Student: The target is the single-stranded DNA-binding protein from Catenibacterium, and the site mixes hydrophobic strands with charged loops. How does an antibody Fv cover the greasy parts while satisfying the charges?

Target: MYNQVFLVGRLAQMPDYEIINNYRKDALIHIMVYRPFDEVKGCRDYDLVPIILWRGLAEMINDTCHVGSVIAVKGRLNDLEDKPDYQGYRVMSVRAESFEVLDEKLKELQKPLTM

Starting Fv: VH: EVKLQESGPSLVKPSQTLSLTCSVTGDSIMRHSWSWIRQFPGNRLEYMGFVISDEVNDYNPSLKSRISITRDTSKNQYYLDLNSVTTEDTAVYYCANLNSGYWGQGTTVTVSS VL: DIELTQSPATLSVTPGNSVSISCRASQSLRFAEDSYLLFWYQQKSHESPRLLIKYSKTLMSGIPSRFSGSGSGTDFTLSINSVETEDLAVYFCQQGKKPPYTFGGGTKLEIK

The predicted pose of the binder on its target:
């Protein structure tokens, strides 16, 4: 019923298209999401989150973003461990449903009005 | 075609700072994350870190107290500074984009008295 | 850190024969249903690494079709059908799932 993820972070790579015969509609990005607490010594102060997106959504990111862009992603958690070949922690992925470029929105709010 | 070229000194004395430049042509450095990788004698490859913006980077924890990776978008260049070097930092240093497989030619840096 | 273990360390082969190189990861490299953040590189003497295969299976543009990648989860294989003398190199796997990104120890392919 309820399965929703909201992430705000910086684009760490431009979309990279997965090339497989029957599933070439997906692309991969990672976003870097900084943790809200002080860095623990020896640990990263961010999460690098892989996000799977449809090709159409990926093309919009290609057209509107660069590496380092601040984006908000709305998506879902998907379980990747439905195959029996892994016995450890479950692996989940984020599948994007939509995104918004936040640093472009900030630029729009800061622009002087033009005639 | 994206091309990467390392430049900097080939010899650095122990305790000094190693400073390298990567010059990128064929695309804007804003379209990729940019890494430094080094290869020790004996072929072992080590990821050093990447940079994605002026304030956003990742460093190998083994180097975190000594390393800085920065970029200059107006020059289409990015940089490595490695402080307090020792002879164990002798390696071939590569600039690279690991997602797309772009690598420079590499530059040999020897740390020696 | 995700450890990558390559085997064998050295292969010696007669041209025309086929070889396989194994790479095992200390944890799953899966990022999607059938996709893995595992990369294969070729490095010839005095050259930089050249990306052969991305996402464990995707052959890069300009790489001969005698190269292929397979595997899943933690176990991956680079295969070279009908080895040629120009394939003399060291081959590396690399994981791109979790920083610090790591490389295998390399497999040296020698031509008899």
């Amino acid at each position: 019923m309820y399965n929703q993820v909201f992430l705000v972070g910086r684009l760490a790579q431009m979309p990279d298209y997965e090339i497989i015969n029957n599933y070439r509609k997906d692309a991969l990005i990672h976003i870097m999401v900084y943790r809200p607490f002080d860095e623990v010594k020896g640990c990263r102060d961010y999460d690098l989150v892989p996000i799977i997106l449809w090709r159409g959504l990926a093309e919009m990111i290609n057209d509107t973003c660069h590496v380092g862009s601040v984006i908000a992603v709305k998506g879902r958690l998907n379980d990747l461990e439905d195959k029996p070949d892994y016995q450890g922690y479950r692996v989940m992925s984020v599948r994007a449903e939509s995104f918004e470029v936040l640093d472009e929105k900030l630029k729009e709010l800061q622009k002087p009005l033009t005639m | 075609e994206v091309k990467l070229q390392e430049s900097g000194p080939s010899l650095v004395k122990p305790s000094q700072t190693l400073s390298l430049t990567c010059s990128v042509t064929g695309d804007s450095i804003m379209r990729h994350s940019w890494s430094w990788i080094r290869q020790f004698p004996g072929n072992r490859l080590e990821y050093m870190g990447f940079v994605i913006s002026d304030e956003v980077n990742d460093y190998n924890p083994s180097l975190k107290s000594r390393i800085s990776i920065t970029r200059d978008t107006s020059k289409n260049q990015y940089y490595l500074d490695l402080n307090s070097v020792t002879t164990e930092d002798t390696a071939v240093y590569y600039c690279a984009n690991l997602n797309s497989g772009y690598w420079g030619q590499g530059t040999t840096v020897t740390v020696s008295s | 850190d995700i450890e990558l273990t390559q085997s064998p360390a050295t292969l010696s082969v007669t041209p025309g024969n086929s070889v396989s190189i194994s790479c095992r990861a200390s944890q799953s490299l899966r990022f999607a249903e059938d996709s893995y953040l595992l990369f294969w590189y070729q490095q010839k003497s005095h050259e930089s690494p050249r990306l052969l295969i991305k996402y464990s299976k995707t052959l890069m543009s300009g790489i001969p079709s005698r190269f292929s990648g397979s595997g899943s989860g933690t176990d991956f294989t680079l295969s070279i059908n009908s080895v040629e003398t120009e394939d003399l190199a060291v081959y590396f796997c690399q994981q791109g799932k979790k920083p610090p990104y790591t490389f295998g120890g390399g497999t040296k392919l020698e031509i008899k």

Tutor: Each side chain has to suit its own patch. All structures and binding effects here are computational predictions, with no experimental measurements. HC and LC denote the antibody's heavy and light chains, each numbered sequentially.

Student: What does LC P99L do?

Tutor: It is predicted to boost binding, and becomes the baseline. In CDR-L3, both residues touch target R44 and L48 and make a backbone hydrogen bond to R44. Leucine may fit more comfortably, but the unchanged contacts leave the reason open.

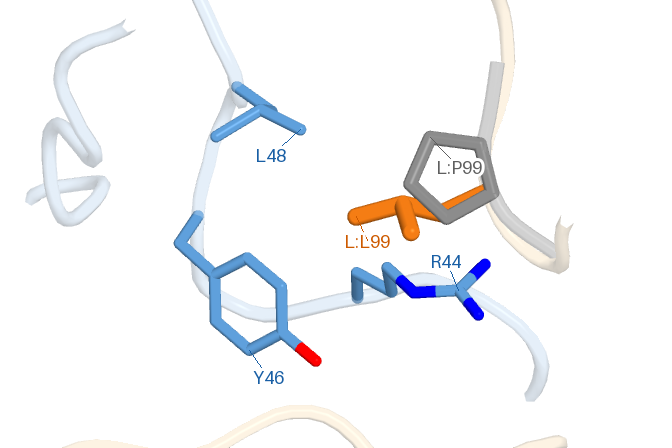
LC P99L beside target R44, Y46 and L48, with the old side chain gray, the new orange and the target blue. Each close-up shows one of several predicted models, with close polar atoms joined by dashes; the text counts only contacts that most of the models share.

Student: And HC M30T + LC E33P + LC S35N?

Tutor: Predicted affinity is essentially unchanged, so the baseline stays. In CDR-H1, threonine keeps methionine's contact with target H66 and backbone bond to V67. In CDR-L1, proline trades a salt bridge with target R24 for contact with L80, while asparagine keeps serine's bond to I20.

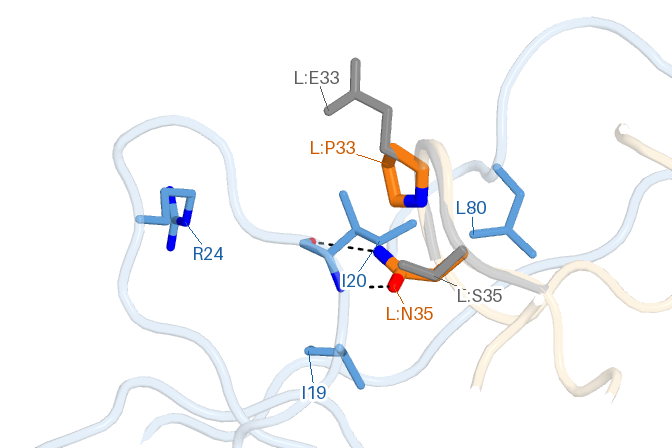
LC E33P + S35N near target I20, R24 and L80.

Student: What about LC F31L?

Tutor: Predicted binding holds steady. This CDR-L1 position still meets target I19, L28 and I52, and adds P50, so an aromatic ring seems optional. Nearby, LC D34 gains a hydrogen bond to target N22, while LC E33 loses its salt bridge.

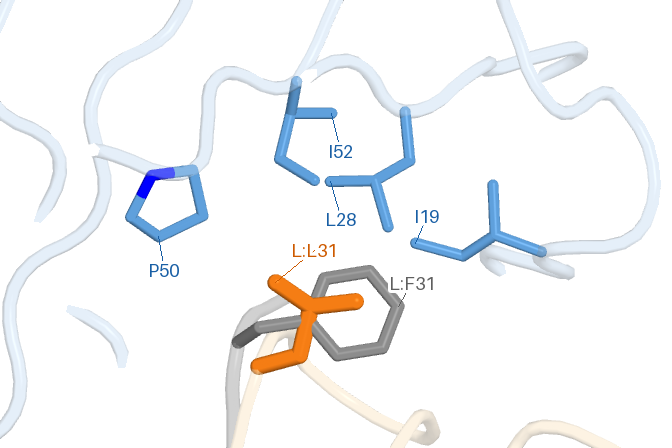
LC F31L among target I19, L28, P50 and I52.

Student: How does LC S35L + Y55V + Y101F fare?

Tutor: Predicted affinity decreases sharply, with no reliable bound arrangement. In the baseline, LC Y55 of CDR-L2 hydrogen-bonds to target D16 and lies against E18, I19 and L28. LC S35 bonds to target I20, and LC Y101 of CDR-L3 grazes L48. All three lose hydroxyls, so the blame cannot be apportioned.

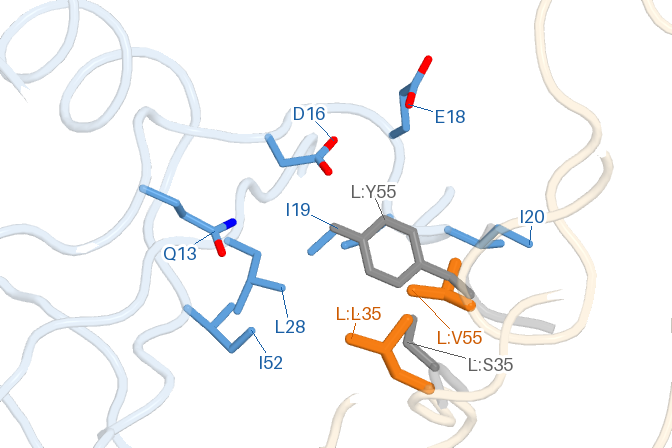
LC Y55V + S35L overlaid on the baseline pose, near target D16, I19, I20 and L28.

Student: And LC S35N alone?

Tutor: Predicted affinity stays level. Asparagine preserves the hydrogen bond to the backbone of target I20 and adds some packing, so either small polar residue appears adequate.

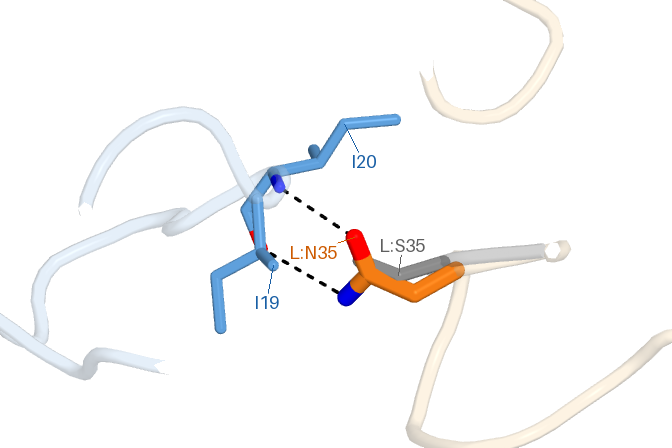
LC S35N beside target I19 and I20.

Student: What happens with HC R31Y + HC S53N + LC Y55L?

Tutor: It is predicted to diminish binding greatly, and its placement becomes uncertain. HC R31 of CDR-H1 normally touches target M14 and hydrogen-bonds to N62, while HC S53 of CDR-H2 skims R10 and G68. Leucine cannot make LC Y55's bond to target D16, one plausible cause among several.

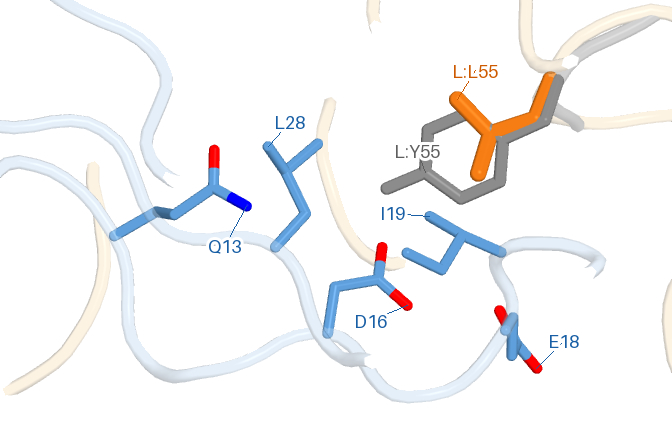
LC Y55L overlaid on the baseline pose, near target D16, E18, I19 and L28.

Student: What about LC D34E?

Tutor: Predicted binding hardly moves. The longer acid in CDR-L1 brushes target I20 instead of K83, and neither version contributes much contact.

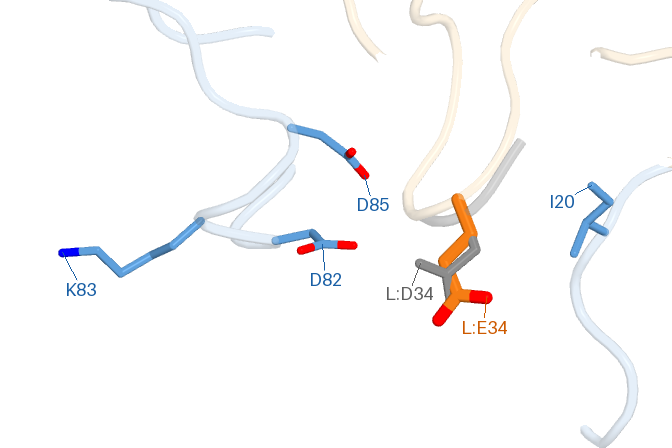
LC D34E near target I20 and K83.

Student: And LC A32V?

Tutor: Predicted affinity decreases steeply, leaving no dependable model of the complex. This CDR-L1 alanine rests against target I52. Valine is also hydrophobic, so I infer that its branched side chain lacks room.

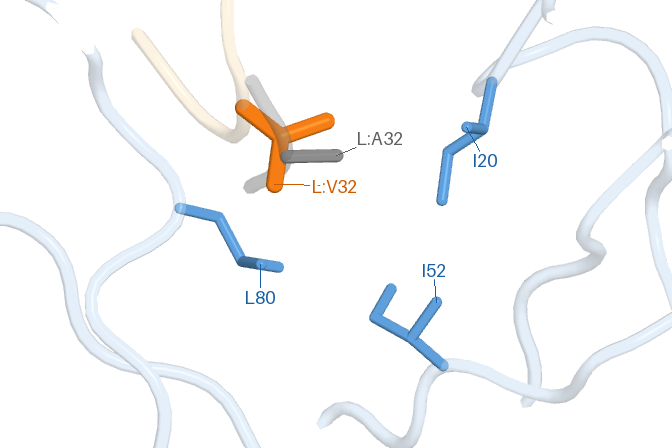
LC A32V near target I20, I52 and L80.

Student: How about LC S28V?

Tutor: It is predicted to make little difference. Serine, at the edge of CDR-L1, grazes target Y86 and V91. Valine grazes only V91, probably too lightly for its greasiness to matter.

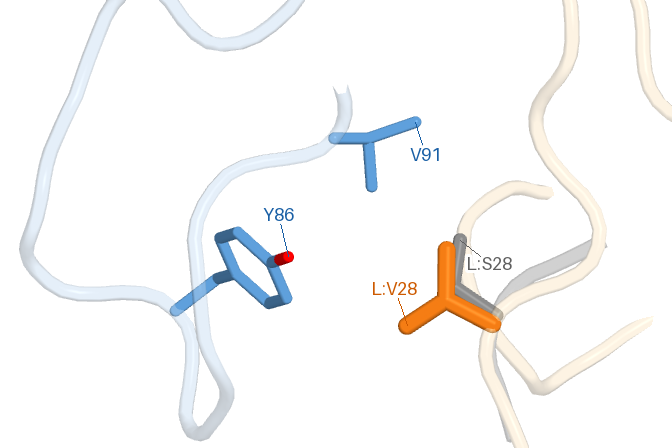
LC S28V near target Y86 and V91.

Student: What does HC H32F + HC Y59N + LC L37F do?

Tutor: Predicted affinity is about the same. The HC positions stay peripheral, 32 near target V67 and 59 near R44 and Y46. In CDR-L1, phenylalanine extends leucine's contact with target H30 to L28 and P50, and LC T58 now meets target E18. More contact brings no evident gain here.

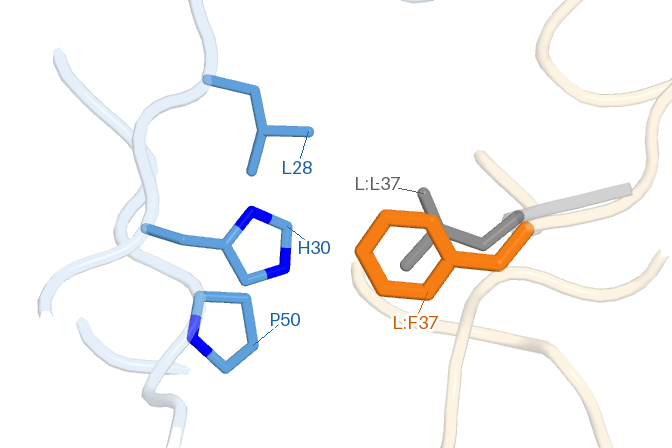
LC L37F against target L28, H30 and P50.

Student: And LC K54L?

Tutor: This swap is predicted to diminish binding severely, with no trustworthy docking. The framework lysine forms salt bridges with target D16 and E18. Leucine offers those acids no countercharge, which likely explains the loss.

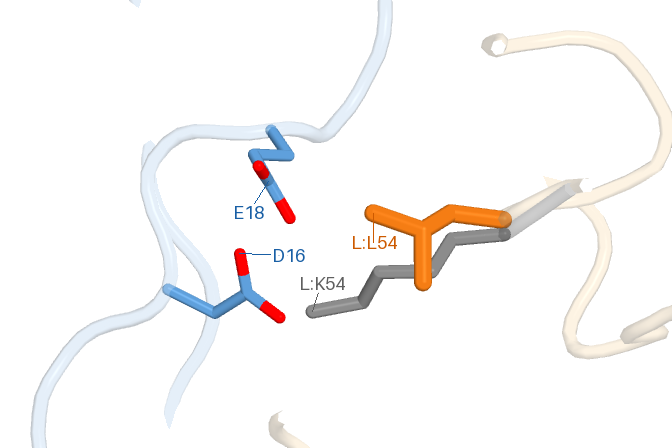
LC K54L overlaid on the baseline pose, beside target D16 and E18.

Student: What about HC D58F?

Tutor: Predicted affinity decreases. This CDR-H2 aspartate makes a salt bridge with target R44 and a hydrogen bond to Y46. Phenylalanine still touches Y46 but forms neither bond, and HC P61 and LC L99 lose their packing against R44. New LC contacts with target L48, P50 and V91 apparently cannot compensate.

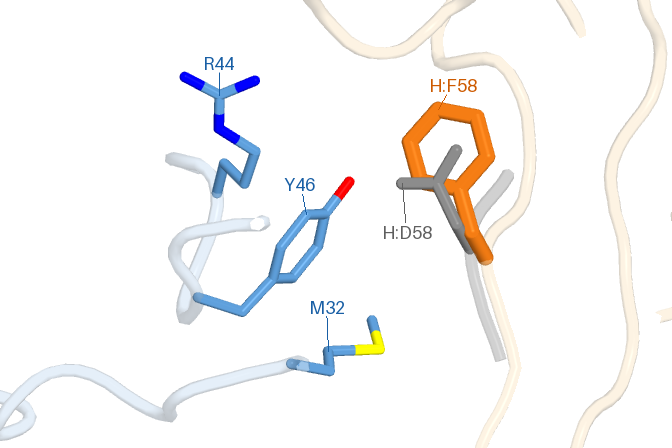
HC D58F near target M32, R44 and Y46.

Student: How does HC S53W + LC R30Y + LC K54N turn out?

Tutor: Predicted affinity decreases drastically, and the binding position is unresolved. LC R30 of CDR-L1 normally bonds to the backbone of target L80 and lies along K83. Tryptophan may crowd target R10 and G68, but losing LC K54's charge could suffice, given the leucine result.

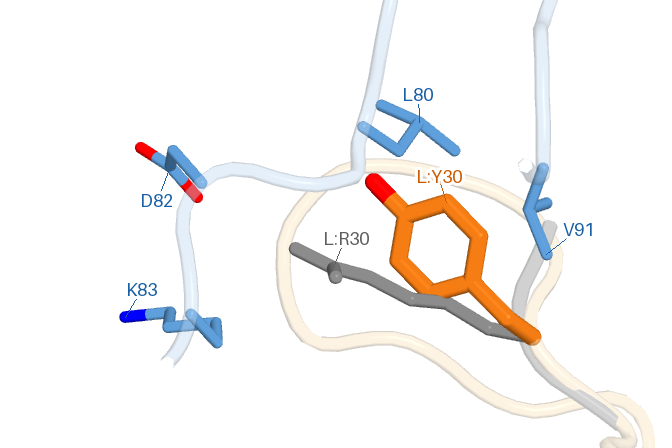
LC R30Y overlaid on the baseline pose, near target L80, K83 and V91.

Student: And HC H32Y + I52L + N57Y?

Tutor: Predicted binding is much as before. In CDR-H2, leucine keeps isoleucine's contacts with target A12 and V67 but loses M32. The tyrosines only skim the target, at V67 and around Y46, and LC S28 gains contact with target D85.

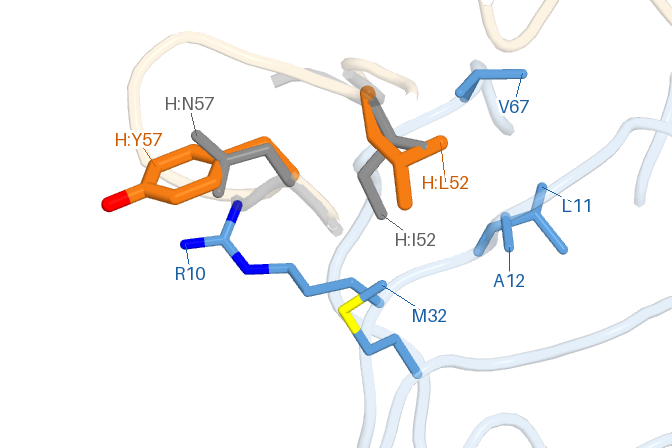
HC I52L + N57Y near target R10, A12, M32 and V67.

Student: What about LC R30M + L37F + M60E?

Tutor: It is predicted to diminish binding heavily, with no convincing complex. Methionine cannot reproduce arginine's side-chain hydrogen bonding near target L80, and glutamate in CDR-L2 puts an acid near target E18. Either could hurt, whereas LC L37F is tolerated in an earlier combination.

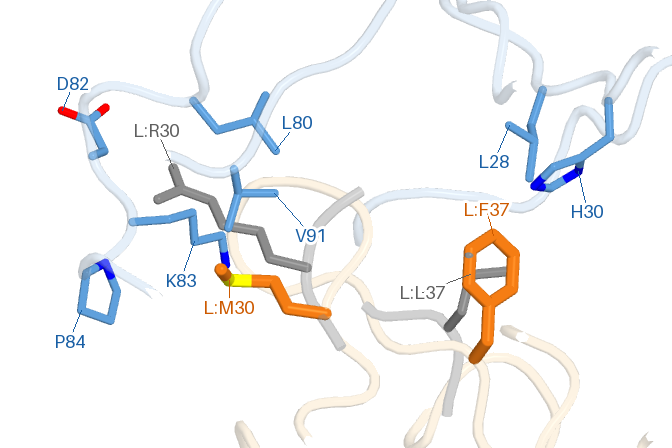
LC R30M + L37F near target L28, H30, L80 and K83.

Student: And LC R30H + L37S + Y55L?

Tutor: Predicted affinity again decreases sharply, without a credible pose. Histidine has less reach toward target L80, serine offers H30 less surface, and leucine cannot hydrogen-bond to D16. Every variant replacing LC R30 or Y55 fares badly, but none isolates either.

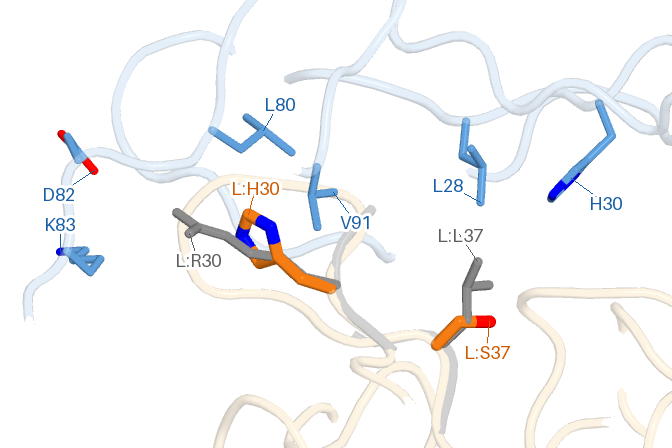
LC R30H + L37S overlaid on the baseline pose, near target L28, H30 and L80.

Student: What does HC M30T + HC N57A + LC L37F do?

Tutor: Predicted affinity increases, making this the baseline. Threonine keeps the contacts with target H66 and V67, alanine withdraws from M32 while still grazing Y46, and phenylalanine spans L28, H30 and P50. HC R31 gains a bond to the backbone of target N62, and HC F50 and I52 reach target L48 and R10, respectively. Trimming HC 57 may let CDR-H2 settle, but no swap can be credited alone.

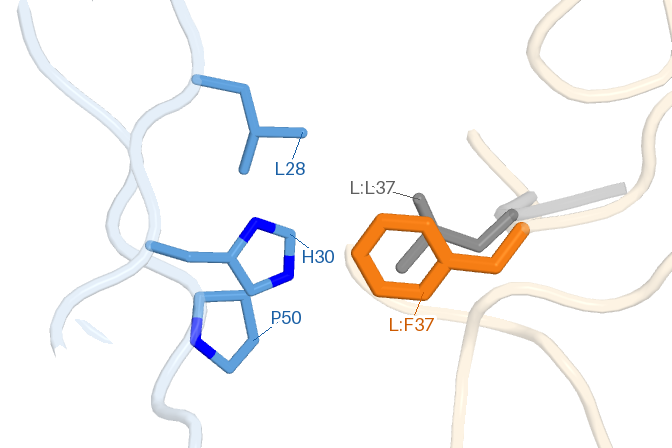
LC L37F beside target L28, H30 and P50.

Student: Which design is best overall?

Tutor: This one, carrying HC M30T + HC N57A + LC L37F + LC P99L. Its predicted binding is far better than the starting Fv's, with moderate confidence in the modelled interface.

Resulting Fv: VH: EVKLQESGPSLVKPSQTLSLTCSVTGDSITRHSWSWIRQFPGNRLEYMGFVISDEVADYNPSLKSRISITRDTSKNQYYLDLNSVTTEDTAVYYCANLNSGYWGQGTTVTVSS VL: DIELTQSPATLSVTPGNSVSISCRASQSLRFAEDSYFLFWYQQKSHESPRLLIKYSKTLMSGIPSRFSGSGSGTDFTLSINSVETEDLAVYFCQQGKKLPYTFGGGTKLEIK

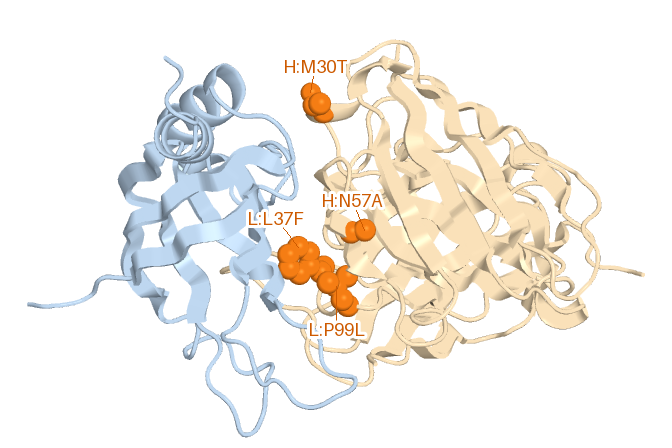
The whole final complex, target pale blue and binder pale orange, with side chains that differ from the start as orange spheres.

Student: So what does this target want from a binder?

Tutor: The predictions favor matched charges around a snug hydrophobic center. Keep lysine at LC 54 for target D16 and E18, aspartate at HC 58 for target R44 and Y46, and small alanine at LC 32 against target I52. Leucine is favored over proline at LC 99, and LC 31 and HC 52 accept similar hydrophobic residues. HC T30, HC A57 and LC F37 are supported as a set. LC Y55, LC R30 and HC R31 look worth keeping for their hydrogen bonds and packing, though that evidence comes from combined swaps. Avoid enlarging LC 32 or replacing the charges at LC 54 and HC 58 with hydrophobic side chains.